# Tuning a nanobody against a Sphingomonas OmpA family protein

The target, an OmpA family protein from Sphingomonas: MLTSFLALLASAQAAAPPAPMMIFFDSGGREIRREWEPVLDEAAKTAAGGTRLRITGHSDRPGSAAVNRRFALGRAQVVADALVARGVPRAALTVVSEGEDNPFVPTADGVREIQNRRVDILPE

The starting nanobody: EVQLQASGGGLVQAGGSLRLSCAASGSIDKIIFMAWYRQSPGKERELVAKSYFGKTDYADSVKGRFTISNDAAKNTVDLQMNSLKPEDTAVYYCNAIARVTISGRLFTAIVWGQGTQVTVSS

Backbone model:
Amino acid sequence: MLTSFLALLASAQAAAPPAPMMIFFDSGGREIRREWEPVLDEAAKTAAGGTRLRITGHSDRPGSAAVNRRFALGRAQVVADALVARGVPRAALTVVSEGEDNPFVPTADGVREIQNRRVDILPE
Amino acid sequence: EVQLQASGGGLVQAGGSLRLSCAASGSIDKIIFMAWYRQSPGKERELVAKSYFGKTDYADSVKGRFTISNDAAKNTVDLQMNSLKPEDTAVYYCNAIARVTISGRLFTAIVWGQGTQVTVSS
Repeated sequence: MLTSFLALLASAQAAAPPAPMMIFFDSGGREIRREWEPVLDEAAKTAAGGTRLRITGHSDRPGSAAVNRRFALGRAQVVADALVARGVPRAALTVVSEGEDNPFVPTADGVREIQNRRVDILPE
Repeated sequence: EVQLQASGGGLVQAGGSLRLSCAASGSIDKIIFMAWYRQSPGKERELVAKSYFGKTDYADSVKGRFTISNDAAKNTVDLQMNSLKPEDTAVYYCNAIARVTISGRLFTAIVWGQGTQVTVSS
């Protein structure tokens, strides 16, 4: 059973890779709403298989870029803490921030956008 | 795969009404966020109305005139647009953030519908 599934993934190159697991946040918020807990559970299952996870924080554009980079890092840290609470070793997690860079929905400066207030969780 | 189909646009006189509908299809675990955006030529896409965890919110320019509503049984979100003005003329796009299951695994999808033209004549 072990190597057969890896061969299936390689032979299914026409299938798109899975999209990153994502968690979205209220304006100015770092709290994880309960509706995102299944995403955290799925990420923890991935890490339990020995996969490392990259946790990237993002913000929308109200506030300065420097403040937003720090705030987005805080969001990523809250998500990392939630994964550690689910049994994921801290050493399996890389926590970074992109602030308001690389938005899903480009906006003018100062514009609120929920799709940019997110944390991406991606296997490495 | 999740897809969104927007409909209900058209030409209407100022002061008139239109109802836009957005139907979601595909393997959806839960729709978390649904919204209508609009874009006029030469301008950036702007949020018009959203529904997020059962709460609704509107752009200031449409408050009191537009109402977003959803029908979970039909997987639709509608935008009722009343007292339309020429400045409401735009292509309207629906958008969703959904949890989806692909091959037994849970993912997040951001999906956009194709636009539907709304034209308000004076």

Residues are numbered sequentially along each chain, without antibody-specific numbering. All structures and effects on binding described here come from computation, not experiment.

The site combines a helical stretch of the target (Glu35, Trp36, Pro38, Val39, Glu42), a strand carrying Met22 and Phe24, and a patch around Ile114 and Gln115. The nanobody's CDR3 loop covers the strand and much of the helix, while CDR1 and CDR2 reach Ile114 and the area around Arg33 and Glu35. Each trial alters the parent sequence, meaning the best design so far, and is judged against it.

## 1. Leu106Tyr and Thr108Ile

With Leu106Tyr and Thr108Ile in CDR3, predicted affinity falls. In the parent, Leu106 rests on the target's Pro38, Val39 and Glu42, while Thr108 lies against Met22 and Phe24 and hydrogen-bonds to the Met22 backbone. The variant cannot be placed reliably on the target. Tyrosine may fit the helix poorly, and isoleucine has no hydroxyl for hydrogen bonding, but either substitution could be responsible.

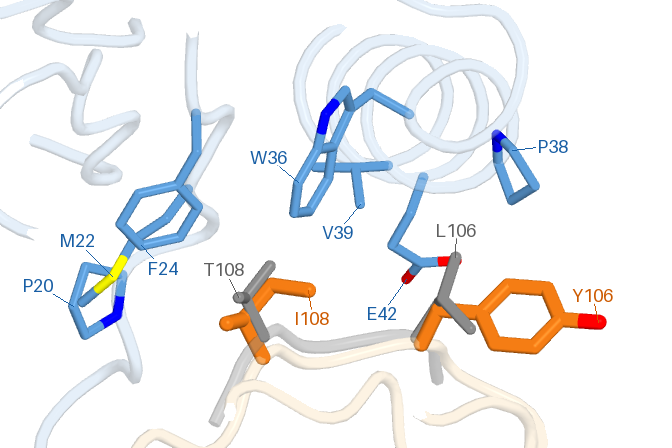
Leu106Tyr and Thr108Ile near the target's Met22, Phe24, Pro38, Val39 and Glu42, with old side chains in gray, new ones in orange and target residues in blue. Throughout, dashed lines are the polar contacts of just the one model drawn; the text counts only contacts that most of the models share.

## 2. Phe33Gly and Tyr52Thr

Phe33Gly in CDR1 and Tyr52Thr in CDR2 are together predicted to be severely damaging. Both original rings contact the target's Ile114, and Tyr52 also hydrogen-bonds to Asp26. No dependable model of the new complex emerges. Removing both rings plausibly strips too much hydrophobic cover from Ile114, though glycine could also loosen CDR1.

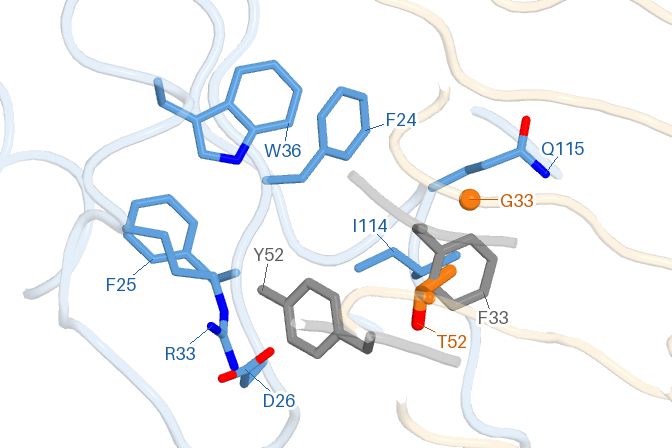
Phe33Gly and Tyr52Thr, with the target's Asp26, Trp36 and Ile114.

## 3. Tyr52Ile

Tyr52Ile on its own leaves predicted affinity about level. Isoleucine gives up the hydrogen bond to the target's Asp26 and only grazes Ile114, so neither of the tyrosine's contacts appears essential. With no clear gain, the parent sequence stays.

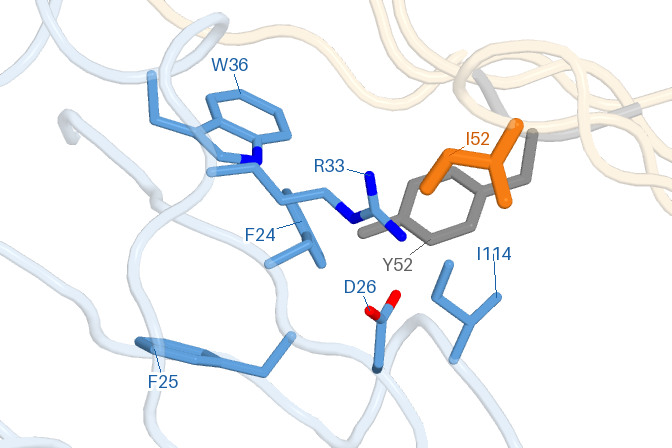
Tyr52Ile beside the target's Asp26 and Ile114.

## 4. Tyr52Pro

Tyr52Pro is predicted to be damaging. The binding mode becomes uncertain, but lost contacts with the target's Asp26 and Ile114 are an unlikely explanation, since isoleucine manages with little of either. Proline restricts the backbone and lacks an amide hydrogen, so it may distort CDR2.

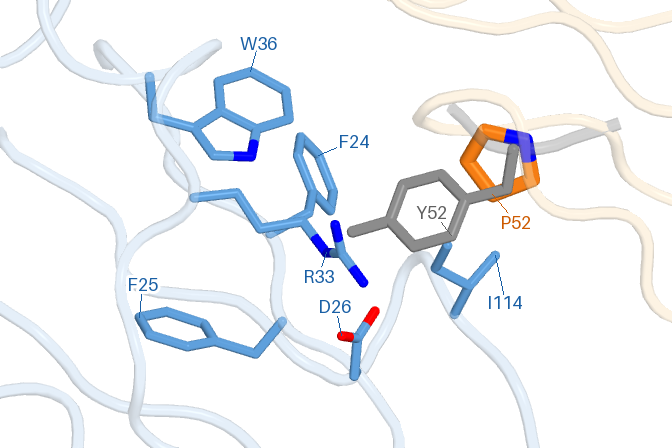
Tyr52Pro, shown with the target's Phe24, Asp26 and Ile114.

## 5. Phe33Ile

Phe33Ile is predicted to be tolerated, with little net change. Isoleucine takes over the ring's contact with the target's Ile114, although the binder's Tyr52 loses its hydrogen bond to Asp26. Position 33 seems able to work with an aliphatic side chain as well as an aromatic one. The substitution is not carried forward.

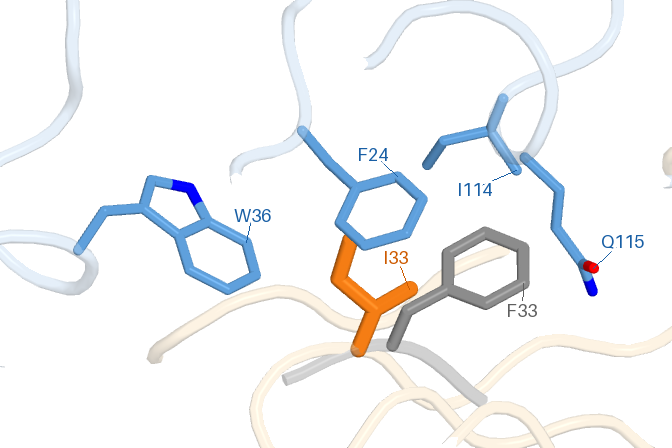
Phe33Ile among the target's Phe24, Trp36, Ile114 and Gln115.

## 6. Tyr52Leu and Ile110Ala

When Tyr52Leu is paired with Ile110Ala, predicted affinity falls sharply. In the parent, Ile110 of CDR3 nestles against the target's Phe24, Phe104 and Gln115, and alanine is probably too short to fill that space. Since position 52 accepts isoleucine, Ile110Ala is the likelier culprit. However, leucine is not tested alone there, and the variant's placement is too uncertain to interpret.

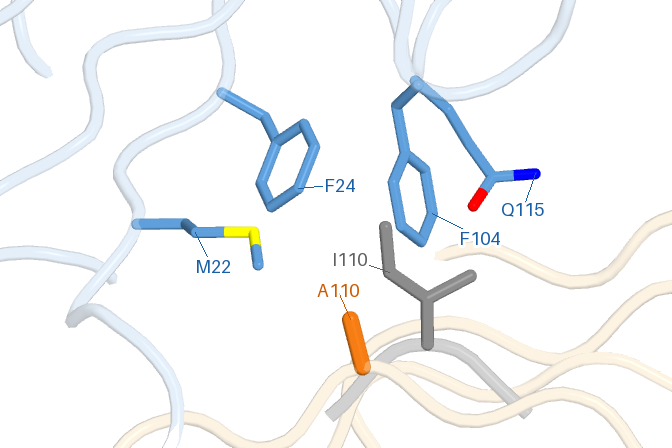
Ile110Ala facing the target's Met22, Phe24, Phe104 and Gln115.

## 7. Leu106Arg

Leu106Arg lowers predicted affinity. Arginine might look like a good partner for the target's Glu42, but the binder's Arg105 already forms a salt bridge there, and the variant settles into no convincing arrangement. Leucine probably suits the nonpolar Pro38 and Val39 better than a long, charged side chain does.

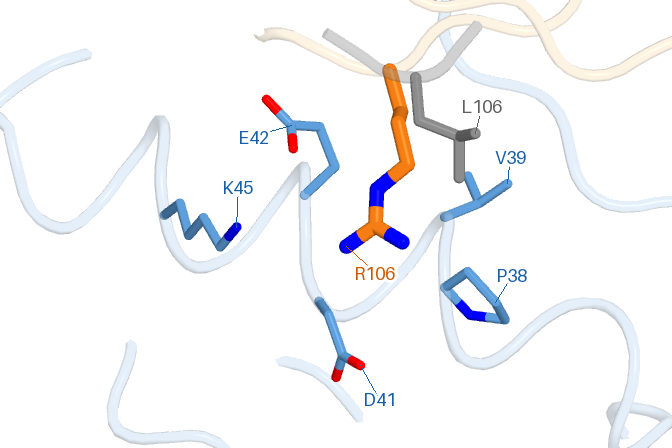
Leu106Arg next to the target's Pro38, Val39, Asp41 and Glu42.

## 8. Ile97Leu and Phe107Tyr

Combining Ile97Leu with Phe107Tyr in CDR3 is predicted to be damaging. Ile97 originally meets the target's Phe24 and Gln115, and Phe107 leans on Pro18. One substitution moves a branch point and the other adds a hydroxyl, yet the complex can no longer be modelled with confidence. The fit may be sensitive to shape, but the contacts do not reveal where.

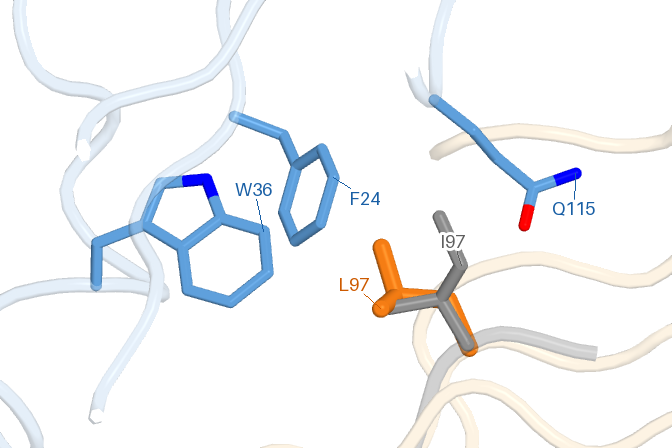
Ile97Leu with the target's Phe24, Trp36 and Gln115.

## 9. Tyr52Ile and Asn95Gly

Tyr52Ile together with Asn95Gly brings a steep fall in predicted affinity. Because Tyr52Ile alone is neutral in this parent, the loss points to Asn95Gly, at least in this combination. Asn95, at the base of CDR3, hydrogen-bonds to the target's Gln115. Glycine cannot make that side-chain bond and may destabilize the loop, although there is no trustworthy model to confirm either effect.

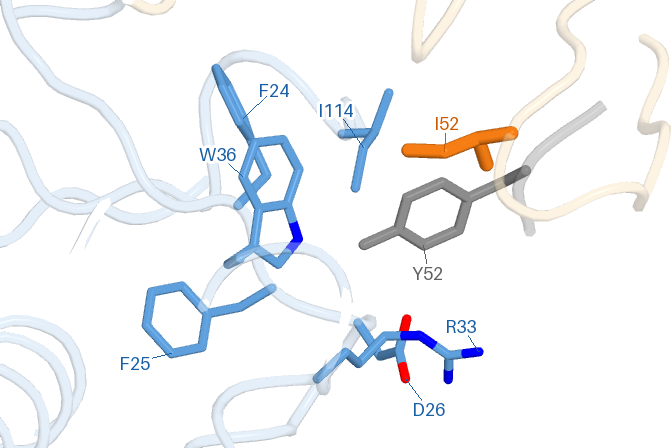
Tyr52Ile near the target's Asp26, Trp36 and Ile114.

## 10. Lys55Trp

With Lys55Trp in CDR2, predicted affinity falls. Lys55 sits close to the target's Arg33, so removing its positive charge might be expected to relieve repulsion. Instead, the nanobody's position becomes ill-defined. The parent's contacts do not explain this, though tryptophan may simply be too bulky.

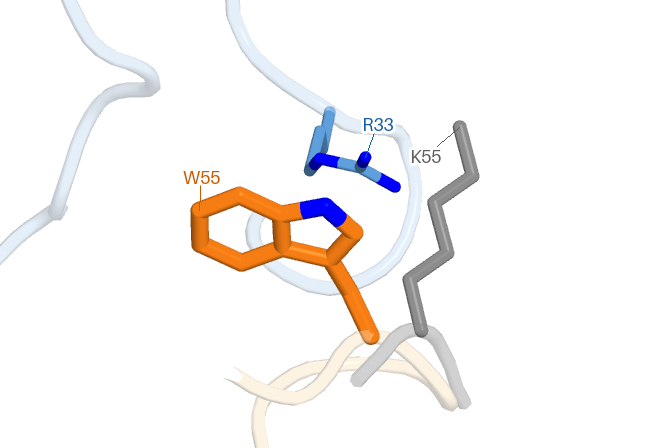
Lys55Trp opposite the target's Arg33.

## 11. Ile97Gly and Phe107Ser

Ile97Gly and Phe107Ser, made together, are predicted to be damaging. They remove the hydrophobic side chains that meet the target's Phe24 and Gln115 (from position 97) and Pro18 (from 107), and no reliable complex results. Lost nonpolar contact is a reasonable guess, but it cannot account for trial 8, where both positions keep their bulk.

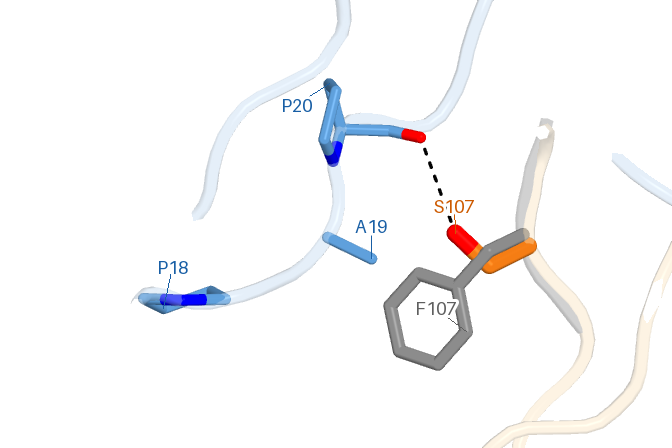
Phe107Ser alongside the target's Pro18, Ala19 and Pro20.

## 12. Phe33Tyr and Phe53Tyr

With Phe33Tyr in CDR1 and Phe53Tyr in CDR2, predicted affinity rises. Tyr33 still contacts the target's Ile114. Tyr53 stays against Arg33 and Glu35 and adds a hydrogen bond to Trp36. Elsewhere, the binder's Thr108 gains a backbone-to-backbone hydrogen bond with the target's Pro20.

Tyrosine preserves each ring while offering a hydroxyl, which may suit these partly polar surroundings. Neither substitution is tested alone, so the credit belongs to the pair, and both enter the parent sequence.

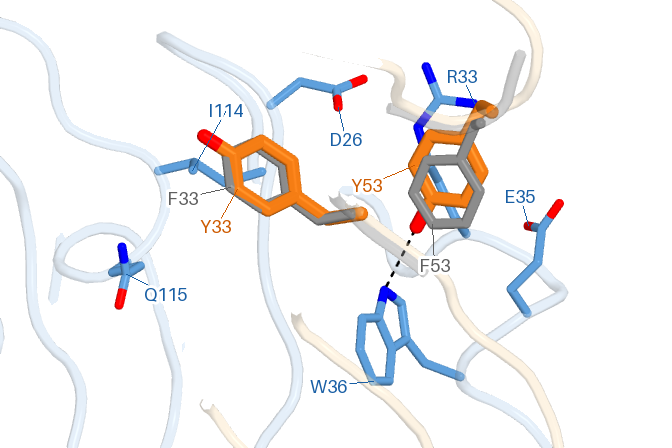
Phe33Tyr and Phe53Tyr with the target's Arg33, Glu35, Trp36 and Ile114.

## 13. Ile32Val and Tyr53Leu

Ile32Val in CDR1 and Tyr53Leu in CDR2 are jointly predicted to be tolerated, leaving affinity much the same. The shorter Val32 keeps contact with the target's Trp36 but no longer reaches Glu35. Leu53 still meets Arg33 and Glu35, without the hydrogen bond to Trp36, and the binder's Ile110 loses touch with Gln115. That hydrogen bond therefore looks dispensable, which cautions against crediting it for the previous gain. The parent is unchanged.

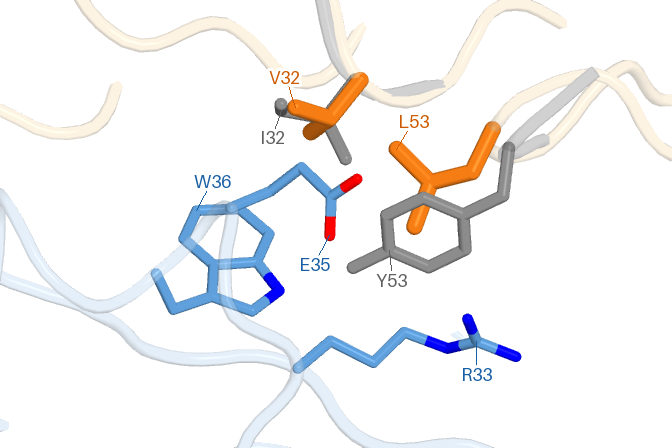
Ile32Val and Tyr53Leu near the target's Arg33, Glu35 and Trp36, with the old binder laid onto the new pose.

## 14. Tyr52Ile

Tyr52Ile, now made alongside Tyr33 and Tyr53, is predicted to be advantageous. In this parent, Tyr52 contacts the target's Ile114 but already lacks its hydrogen bond to Asp26, so replacing it may cost less than in trial 3. Isoleucine again only brushes Ile114, and no new contact explains the gain. A substitution's value can evidently depend on its neighbors, and Ile52 joins the parent sequence.

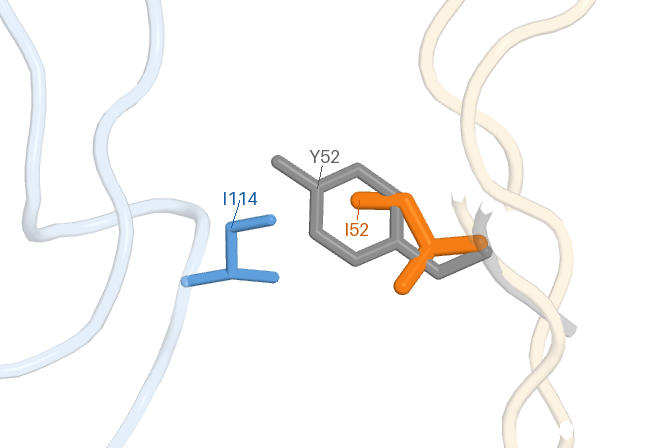
Tyr52Ile beside the target's Ile114, with the old binder laid onto the new pose.

## 15. Arg99Leu

Arg99Leu in CDR3 raises predicted affinity. Arg99 hydrogen-bonds to the backbone of the target's Glu35 and lies along Pro38 and Val39. Leucine gives up that bond and the Val39 contact, keeps Pro38 and gains Trp36, while the binder's Ile97 loses contact with Gln115. A compact hydrophobic side chain probably suits the tryptophan and proline rings better than a charged one that is costly to bury. Leu99 is kept.

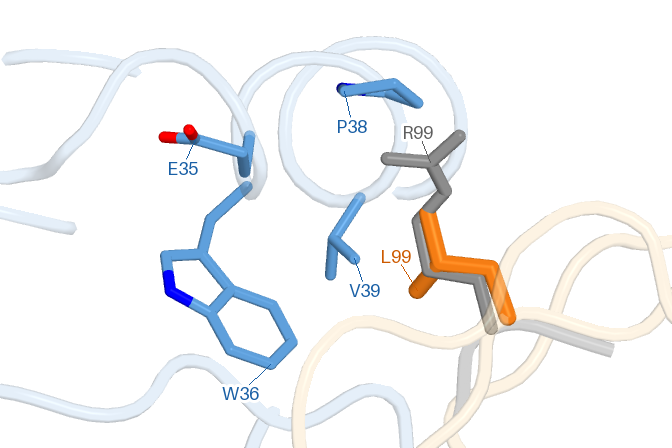
Arg99Leu against the target's Glu35, Trp36, Pro38 and Val39.

## What this target wants from a binder

The best design overall carries Phe33Tyr, Tyr52Ile, Phe53Tyr and Arg99Leu. Its predicted affinity is far above that of the starting nanobody, and its interface is modelled with confidence.

The final sequence: EVQLQASGGGLVQAGGSLRLSCAASGSIDKIIYMAWYRQSPGKERELVAKSIYGKTDYADSVKGRFTISNDAAKNTVDLQMNSLKPEDTAVYYCNAIALVTISGRLFTAIVWGQGTQVTVSS

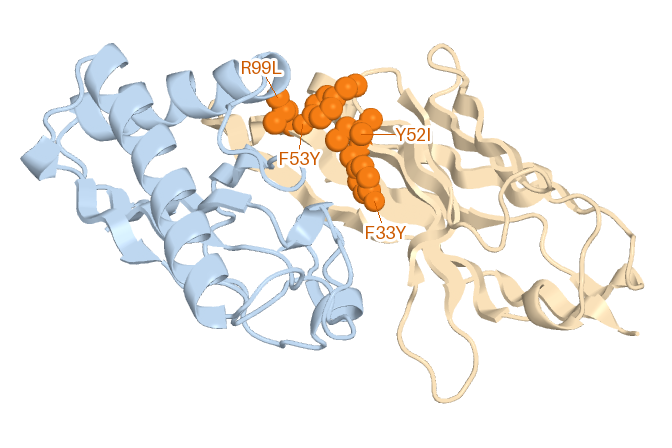
The final complex, with the target in pale blue, the binder in pale orange and side chains that differ from the start as orange spheres.

The predictions favor a largely hydrophobic CDR3. Leu99 and Leu106 cover the target's helix from Trp36 to Glu42, Ile97 meets Phe24 and Trp36, and Ile110 sits against Met22, Phe24 and Phe104. Phe107 rests on Ala19.

Polar contacts surround this core. The binder's Asn95 hydrogen-bonds to Gln115, and the trials support keeping it. Its Thr108 bonds to the Met22 backbone, Arg105 pairs with Glu42, and the framework's Tyr37 and Glu44 reach Glu113 and Ala108 respectively, though none of these is tested individually.

CDR1 and CDR2 allow more freedom. The predictions favor a substantial hydrophobic or aromatic side chain at position 33 to cover the target's Ile114, and the best combination found is Tyr33, Ile52 and Tyr53.

They argue against proline at 52, tryptophan at 55 and arginine at 106. Glycine at 95, shrinking 33 and 52 together, and trimming Ile110 also look risky, as do even conservative changes to 97 and 107, although that evidence comes from paired substitutions.